# Side-chain changes in a minibinder against a DUF559 protein

The surface this binder covers joins a methionine-bearing helix to strands and loops rich in valine, proline and aromatic residues, with an arginine and an aspartate supplying charge. It belongs to a DUF559 domain-containing protein from Hyphomicrobiales.

Target sequence: MRKSQPVDMMALRLKAKKFAAENYAASLMSNTKWRALFSALEEAGIDAHCSVKFVGDDKQFEIAVHPGLYPPHAYVDLWPLNVYPLVEIEWIEFRRIVRYRRDNNLPAKLVLQDIDAIRAVIQNTGKRFPLEASEDAIRIVGHVR

Starting binder, 86 residues: MYTYTITFLIKPNISKKILEEKKKEIEKVLRKIYKGEIIKINIYAQEIEGALFLYINIELPKDPKEYSKDLYRAHKEVRKILKELQ

Backbone model:
Amino acid sequence: MRKSQPVDMMALRLKAKKFAAENYAASLMSNTKWRALFSALEEAGIDAHCSVKFVGDDKQFEIAVHPGLYPPHAYVDLWPLNVYPLVEIEWIEFRRIVRYRRDNNLPAKLVLQDIDAIRAVIQNTGKRFPLEASEDAIRIVGHVR
Amino acid sequence: MYTYTITFLIKPNISKKILEEKKKEIEKVLRKIYKGEIIKINIYAQEIEGALFLYINIELPKDPKEYSKDLYRAHKEVRKILKELQ
């Protein structure tokens, strides 16, 4: 969660874009490709759970994407986080097994996600996405080191 | 004293009247969730690069980490209020 200051989203986007250009070897996703991915999932009725990593942050976050895509713009709503520029996404990963941490002394809650359906949606877009996929996970890569 | 911001994307071209009604509803729910601990709320919309952002700035007396359950519930309840605007 971002600490508060008056939020200048354009400044945040430009900072993320500059950081990625300076610290990563290549950007593999455009805003248009991210929007196509999220639109396809929304149209398919898939309420996907994913892990997200942002450029310049070593942490991963568990999120659901609520895109808010109209009109086309450079941002995405990543619940329960906040709104982020699309360019800040280093990668998003959909996992077959979603783990929810619970209170101390309780085992993690495990929920199965149909990543085969997610894979089919991605294929049906007709676009080539920078994928790193396995039996148990699909990662869409925004920036590579 | 600590301030933090919750941000949402909403559809552009929302009438001013509807937006003001939603702001009032959001403030009422947030004050309930935080059990009267909110010092100040400022809710405003800003269009940036074709996206309409709704910012909800909340001033609290304690470190935001102490309100993590309330913040999660706040996100959830505010999203319900804004559902038809997204």
């Amino acid at each position: 969660m971002r600490k508060s200051q008056p939020v200048d989203m354009m400044a945040l986007r430009l900072k993320a874009k500059k950081f990625a250009a300076e610290n990563y070897a290549a950007s593999l996703m455009s805003n248009t490709k991210w929007r196509a991915l999220f639109s396809a999932l929304e149209e398919a009725g898939i309420d996907a759970h994913c892990s997200v990593k942002f450029v310049g942050d070593d942490k991963q976050f568990e999120i659901a994407v609520h895109p808010g895509l109209y009109p086309p713009h450079a941002y995405v709503d990543l619940w329960p986080l906040n709104v982020y520029p699309l360019v800040e996404i280093e990668w998003i990963e959909f996992r077959r097994i979603v783990r929810y941490r619970r209170d101390n002394n309780l085992p993690a809650k495990l929920v199965l996600q149909d990543i085969d359906a997610i894979r089919a949606v991605i294929q049906n877009t007709g676009k080539r996405f920078p994928l790193e996929a396995s039996e148990d996970a699909i990662r869409i890569v925004g920036h590579v080191r | 004293m600590y301030t933090y911001t919750i941000t949402f994307l909403i559809k552009p071209n929302i009438s001013k009247k509807i937006l003001e009604e939603k702001k009032k509803e959001i403030e009422k729910v947030l004050r309930k969730i935080y059990k009267g601990e909110i010092i100040k709320i400022n809710i405003y919309a800003q269009e940036i690069e074709g996206a309409l952002f709704l910012y909800i700035n909340i001033e609290l007396p304690k470190d935001p980490k102490e309100y993590s359950k309330d913040l999660y519930r706040a996100h959830k309840e505010v999203r319900k209020i804004l559902k038809e605007l997204q």

All structures and effects on binding are computed, not measured, and reflect how a structure prediction model judges the interface. Each variant is built on the running best, initially the starting binder, and compared with it.

## R79Y

Is R79Y expected to increase the binder's affinity for the target? No, a decrease is expected. R79, in the binder's second helix, forms a salt bridge with target D77 and lies against H66 and W79. Tyrosine keeps only H66, so the cost may come from losing W79, the charge pair, or both.

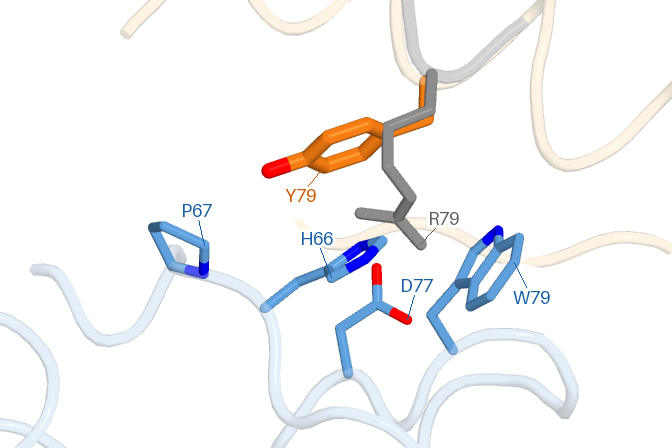
R79Y, with the old side chain gray, the new one orange, and target H66, D77 and W79 blue. These views use one predicted model apiece and draw its polar contacts as dashes; a bond that most other predictions lack is treated as absent in the text.

## G50W

True or false: the G50W variant is predicted to bind less tightly than the running best. True, and by a wide margin. This binder loop glycine only grazes target P71 and H73, and with tryptophan the binder cannot be placed reliably. The loop may need glycine's small size or backbone freedom.

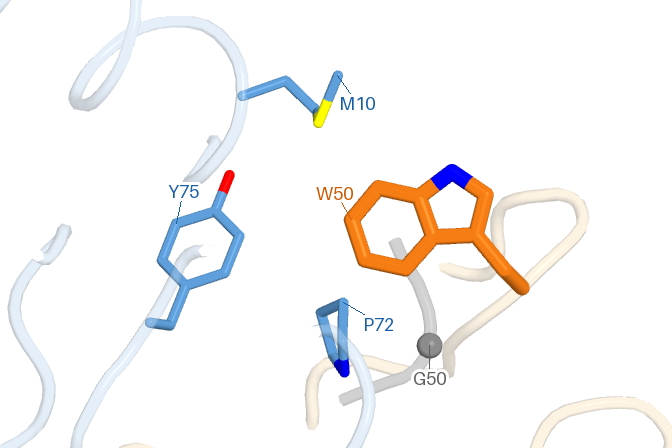
G50W beside target M10, P72 and Y75.

## T3Q

Would the T3Q variant bind less well than the running best? No, it is predicted to bind about as well. T3, on the binder's first strand, merely brushes target S4, and glutamine finds no lasting partner. Binder H75 also loses its hydrogen bond to target P80, at no apparent cost.

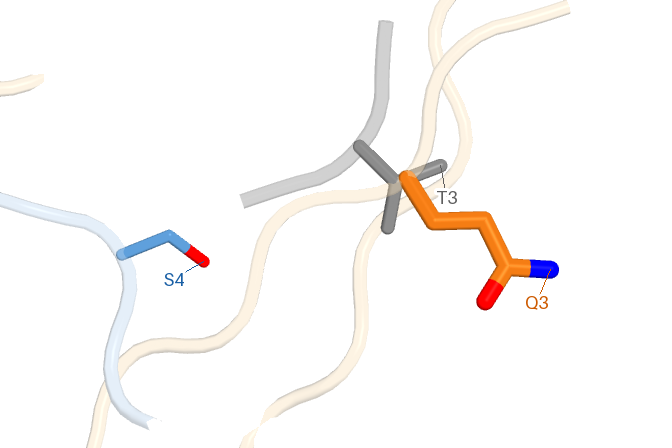
T3Q near target S4.

## H75Q

Is binding impaired by H75Q? No, predicted binding is preserved. In the binder's second helix, histidine and glutamine both hydrogen-bond to the backbone of target P80 and L81. The amide appears to stand in for the ring's polar nitrogens.

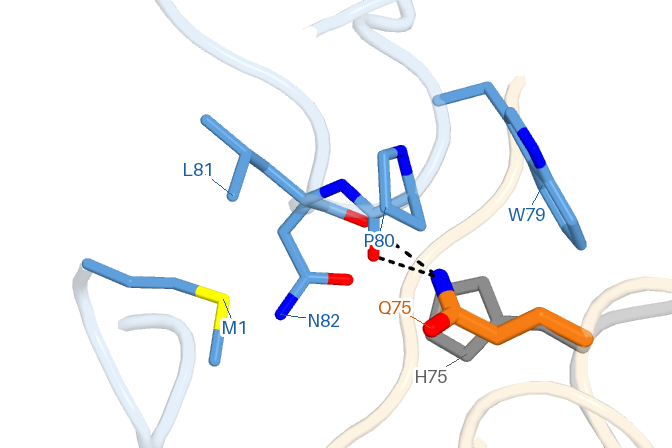
H75Q with target W79, P80, L81 and N82.

## F8L

True or false: F8L would boost the binder's affinity. False; computed affinity stays level. On the binder's first strand, either side chain makes only glancing contact with target D77 and V83. Exchanging one little-used hydrophobic group for another seems to offer the target nothing new.

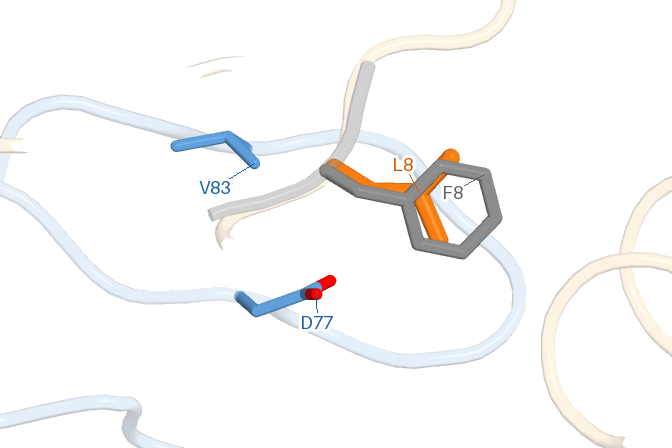
F8L beside target D77 and V83.

## T7V

Suppose T7V were present. Would this be a poorer binder? No, it is modelled as about as good as before. Valine keeps this first-strand position's backbone hydrogen bond to target N82 and its contact with V83, and also reaches Q5. Its shape resembles threonine's, which probably explains the tolerance.

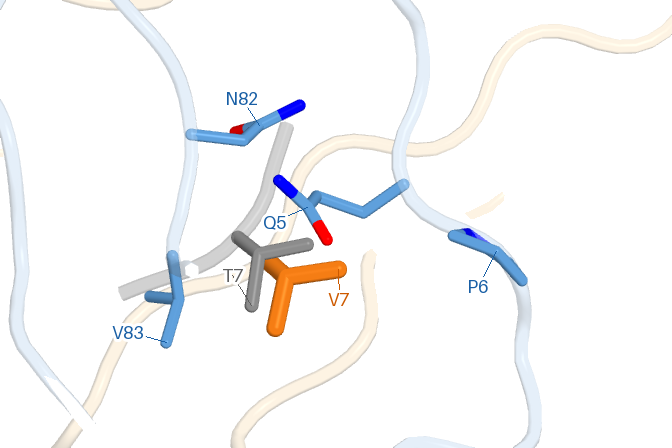
T7V with target Q5, N82 and V83.

## A51Y

Is A51Y expected to raise affinity? No, affinity is expected to fall. A51, on the binder's third strand, rests against target H73. Tyrosine meets P71 and P72 instead, and the binder shifts. Its Y44 and Q46 pick up target V7 and D8, but its L9 loses target H73, Y75 and V76. The larger ring probably pushes the binder out of a better fit.

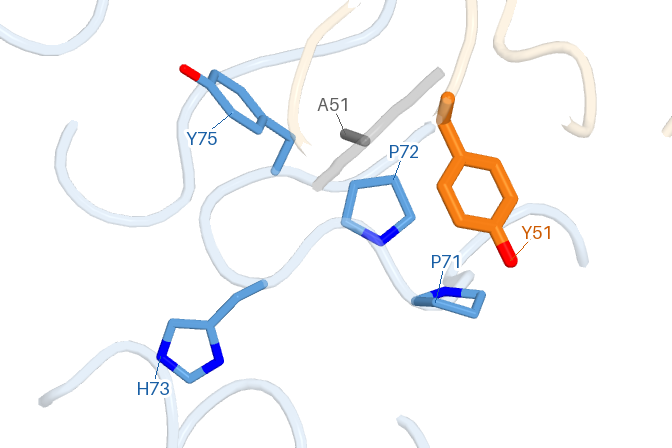
A51Y with target P71, P72, H73 and Y75.

## Y55F

True or false: the Y55F variant binds less tightly than the running best. False; it is predicted to bind more tightly. Either ring on the binder's third strand contacts target V7 and M9, and shedding the hydroxyl plausibly suits these nonpolar partners. Binder T7 also gains a hydrogen bond to the backbone of target V83. Y55F is carried forward, and this variant replaces the starting binder as the running best.

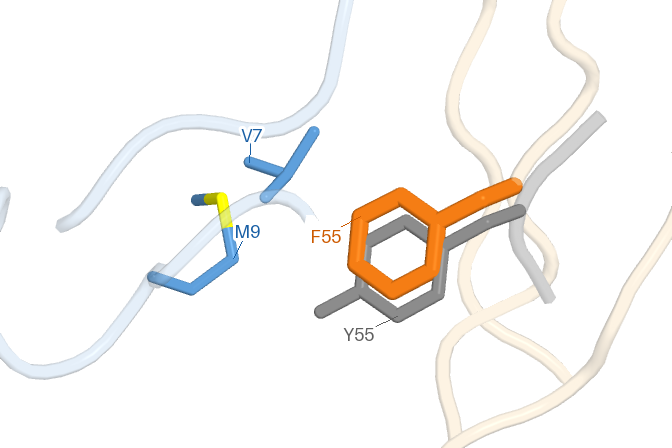
Y55F against target V7 and M9.

## E49W

Would the E49W variant bind less well than the running best? Yes, far less well in the prediction. From a binder loop, E49 forms a salt bridge with target R13, hydrogen-bonds to Y75 and lies against M10 and Y75. Tryptophan yields no dependable complex, probably because a bulky neutral ring cannot replace the carboxylate's pairings.

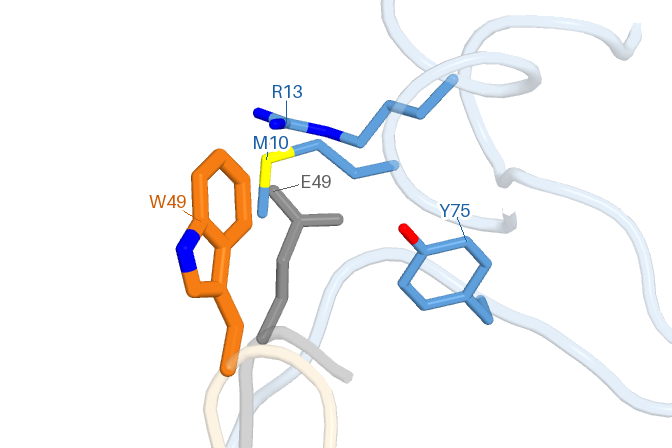
E49W with target M10, R13 and Y75.

## R79Y again

Is binding impaired by R79Y now that the binder carries F55? No, predicted binding is preserved. The salt bridge to target D77 disappears again, but this time tyrosine holds both H66 and W79. That suggests the W79 contact matters more here than the charge pair. With no gain, R79 stays.

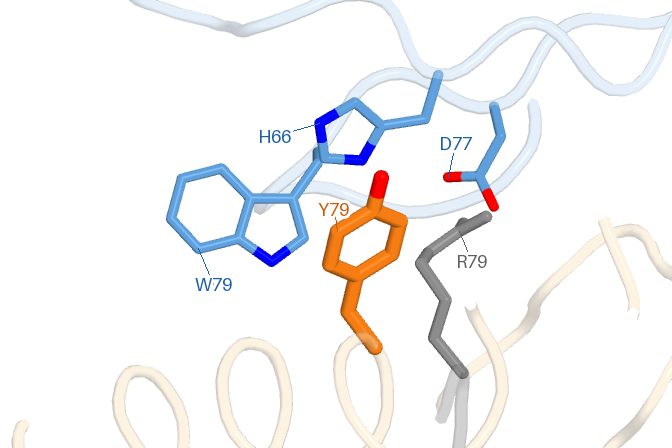
R79Y with target H66, D77 and W79.

## F53N

True or false: F53N would boost affinity. False; predicted affinity drops sharply. F53, on the binder's third strand, sits among target M9, Y75 and V83. With asparagine, the binder's placement becomes uncertain. A small polar amide presumably cannot cover this hydrophobic patch.

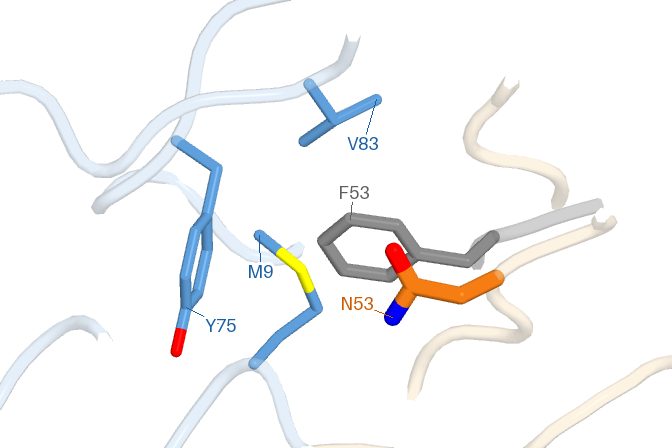
F53N among target M9, Y75 and V83.

## L9E

Suppose the binder carried L9E. Would it become a poorer binder? Yes, a much poorer one is predicted. L9, on the first strand, nestles against target H73, Y75, V76 and V83. Glutamate gives no trustworthy arrangement, likely because burying a charge among these largely nonpolar groups is costly.

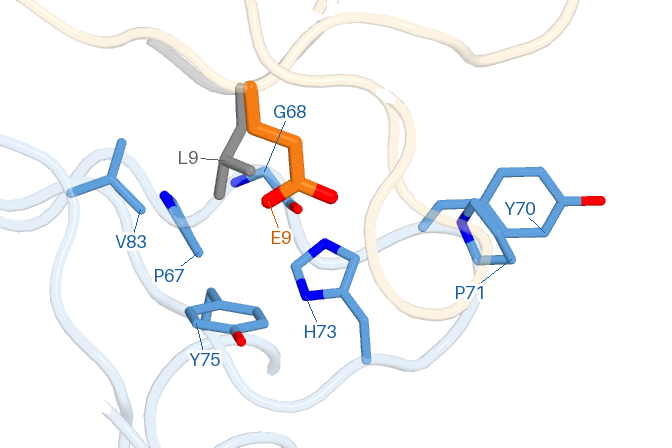
L9E, laid onto the earlier design's pose, with target H73, Y75 and V83.

## F8R

Is F8R expected to increase affinity? Yes, an increase is expected. Where phenylalanine hardly reaches the target from the first strand, arginine forms a salt bridge with target D77 and a hydrogen bond to the backbone of L81. Since leucine brings no gain here, charge and hydrogen bonding are the likely reasons.

Elsewhere, binder R79 and Q86 gain hydrogen bonds to target H66 and D77, respectively, while binder L9, P12 and Y72 lose their respective contacts with target H73, P71 and W79. F8R joins Y55F in the running best.

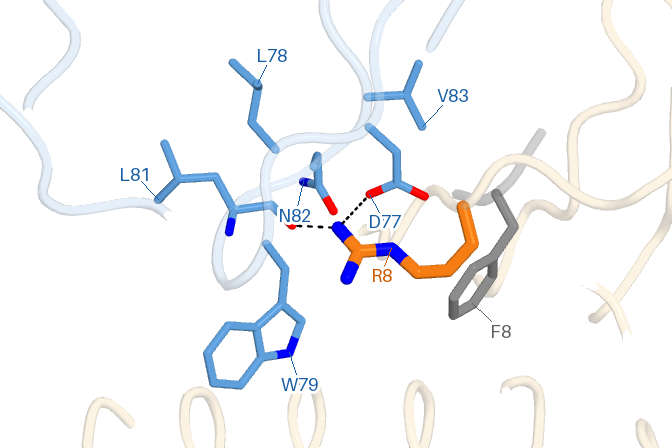
F8R with target D77, L81 and V83.

## L9P

True or false: the L9P variant binds less tightly than the running best. True; modelled binding is far weaker. Binder L9 now contacts target Y75, V76, D77 and V83, and its backbone hydrogen-bonds to D77. Proline leaves the complex without a reliable structure. It has no backbone NH and fits strands poorly, so it may disrupt both that bond and the packing.

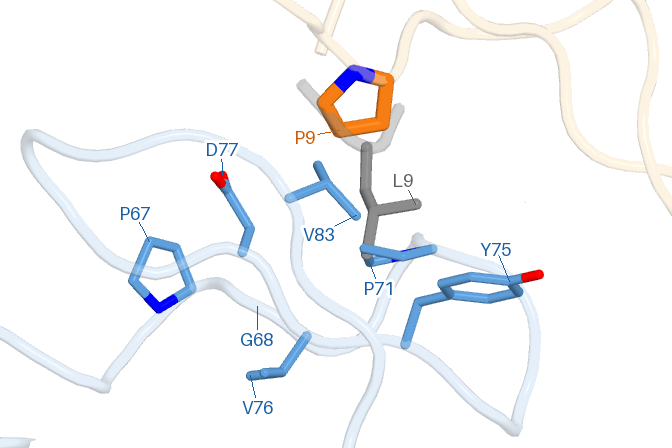
L9P with target Y75, V76, D77 and V83.

## L9Y

Would the L9Y variant bind less well than the running best? Yes, it is predicted to bind much less well. Tyrosine leaves leucine's partners to touch target Y70 and hydrogen-bond to its backbone. The binder shifts: its A51 and F53 meet target P72, A51 loses target H73, and R79 loses its hydrogen bond to target H66. The ring seems too large or too polar for leucine's place.

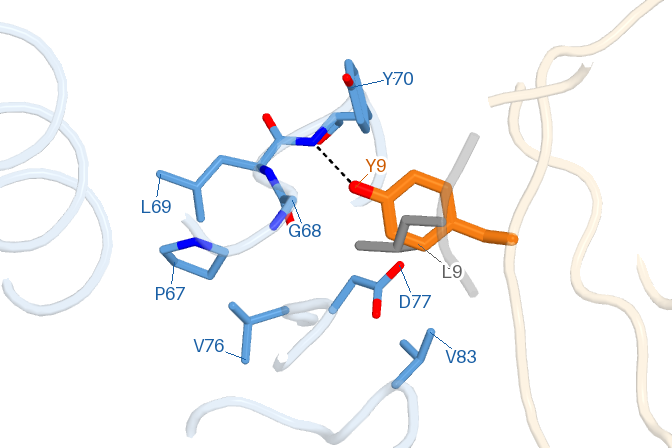
L9Y with target Y70, V76, D77 and V83.

## T7I

Is binding impaired by T7I? Yes, predicted binding is impaired. On the binder's first strand, isoleucine keeps target N82 and V83 and adds M9, but threonine's side-chain hydrogen bond to V83 gives way to one between backbones. Binder L9, P12 and Y72 gain contacts too, so the contacts do not readily explain the decline. Extra bulk or the lost hydroxyl may matter, since the smaller valine is tolerated in the starting binder, where that side-chain bond is absent.

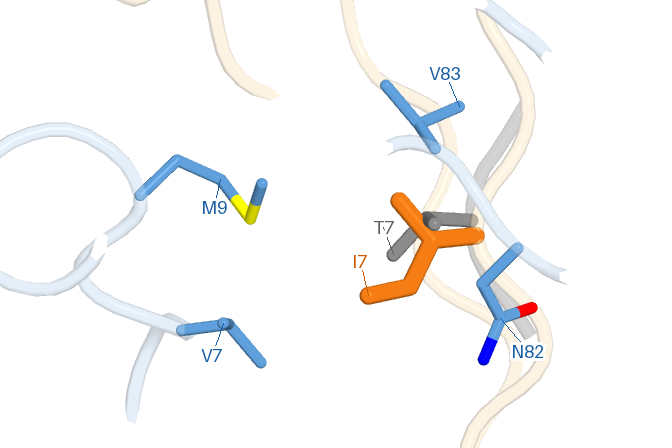
T7I with target V7, M9, N82 and V83.

## The resulting design

The best design overall is F8R+Y55F, predicted to bind far better than the starting binder, with a confidently modelled interface.

Final sequence: MYTYTITRLIKPNISKKILEEKKKEIEKVLRKIYKGEIIKINIYAQEIEGALFLFINIELPKDPKEYSKDLYRAHKEVRKILKELQ

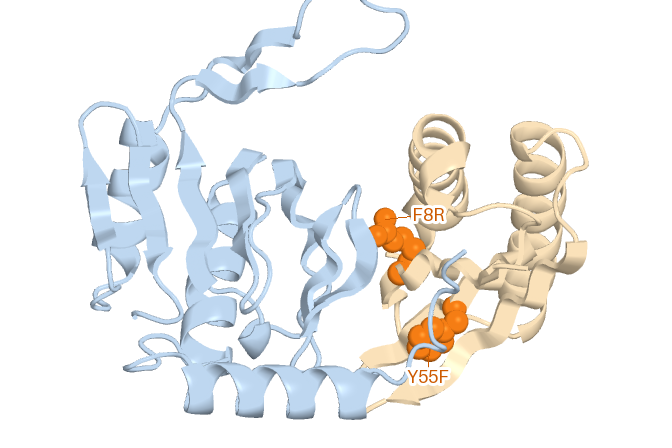
The whole final complex, with the target pale blue, the binder pale orange and the F8R+Y55F side chains as orange spheres.

## What this target wants

The predictions favor a hydrophobic center of well-fitted side chains: binder L9 against target Y75, V76 and V83, binder F53 against target M9, Y75 and V83, and phenylalanine over tyrosine at 55, against target V7 and M9. Around it they favor complementary charges, with binder E49 facing target R13 and binder R8 facing target D77.

Small residues are preferred at binder positions 50 and 51, and one of threonine's size at 7, whose backbone bonds to target N82. Positions 3 and 75 accept glutamine, while 79 appears to do best when it reaches target W79. The predictions argue against glutamate, proline or tyrosine at 9, a small polar residue at 53, isoleucine at 7, and large aromatic rings at 49 through 51.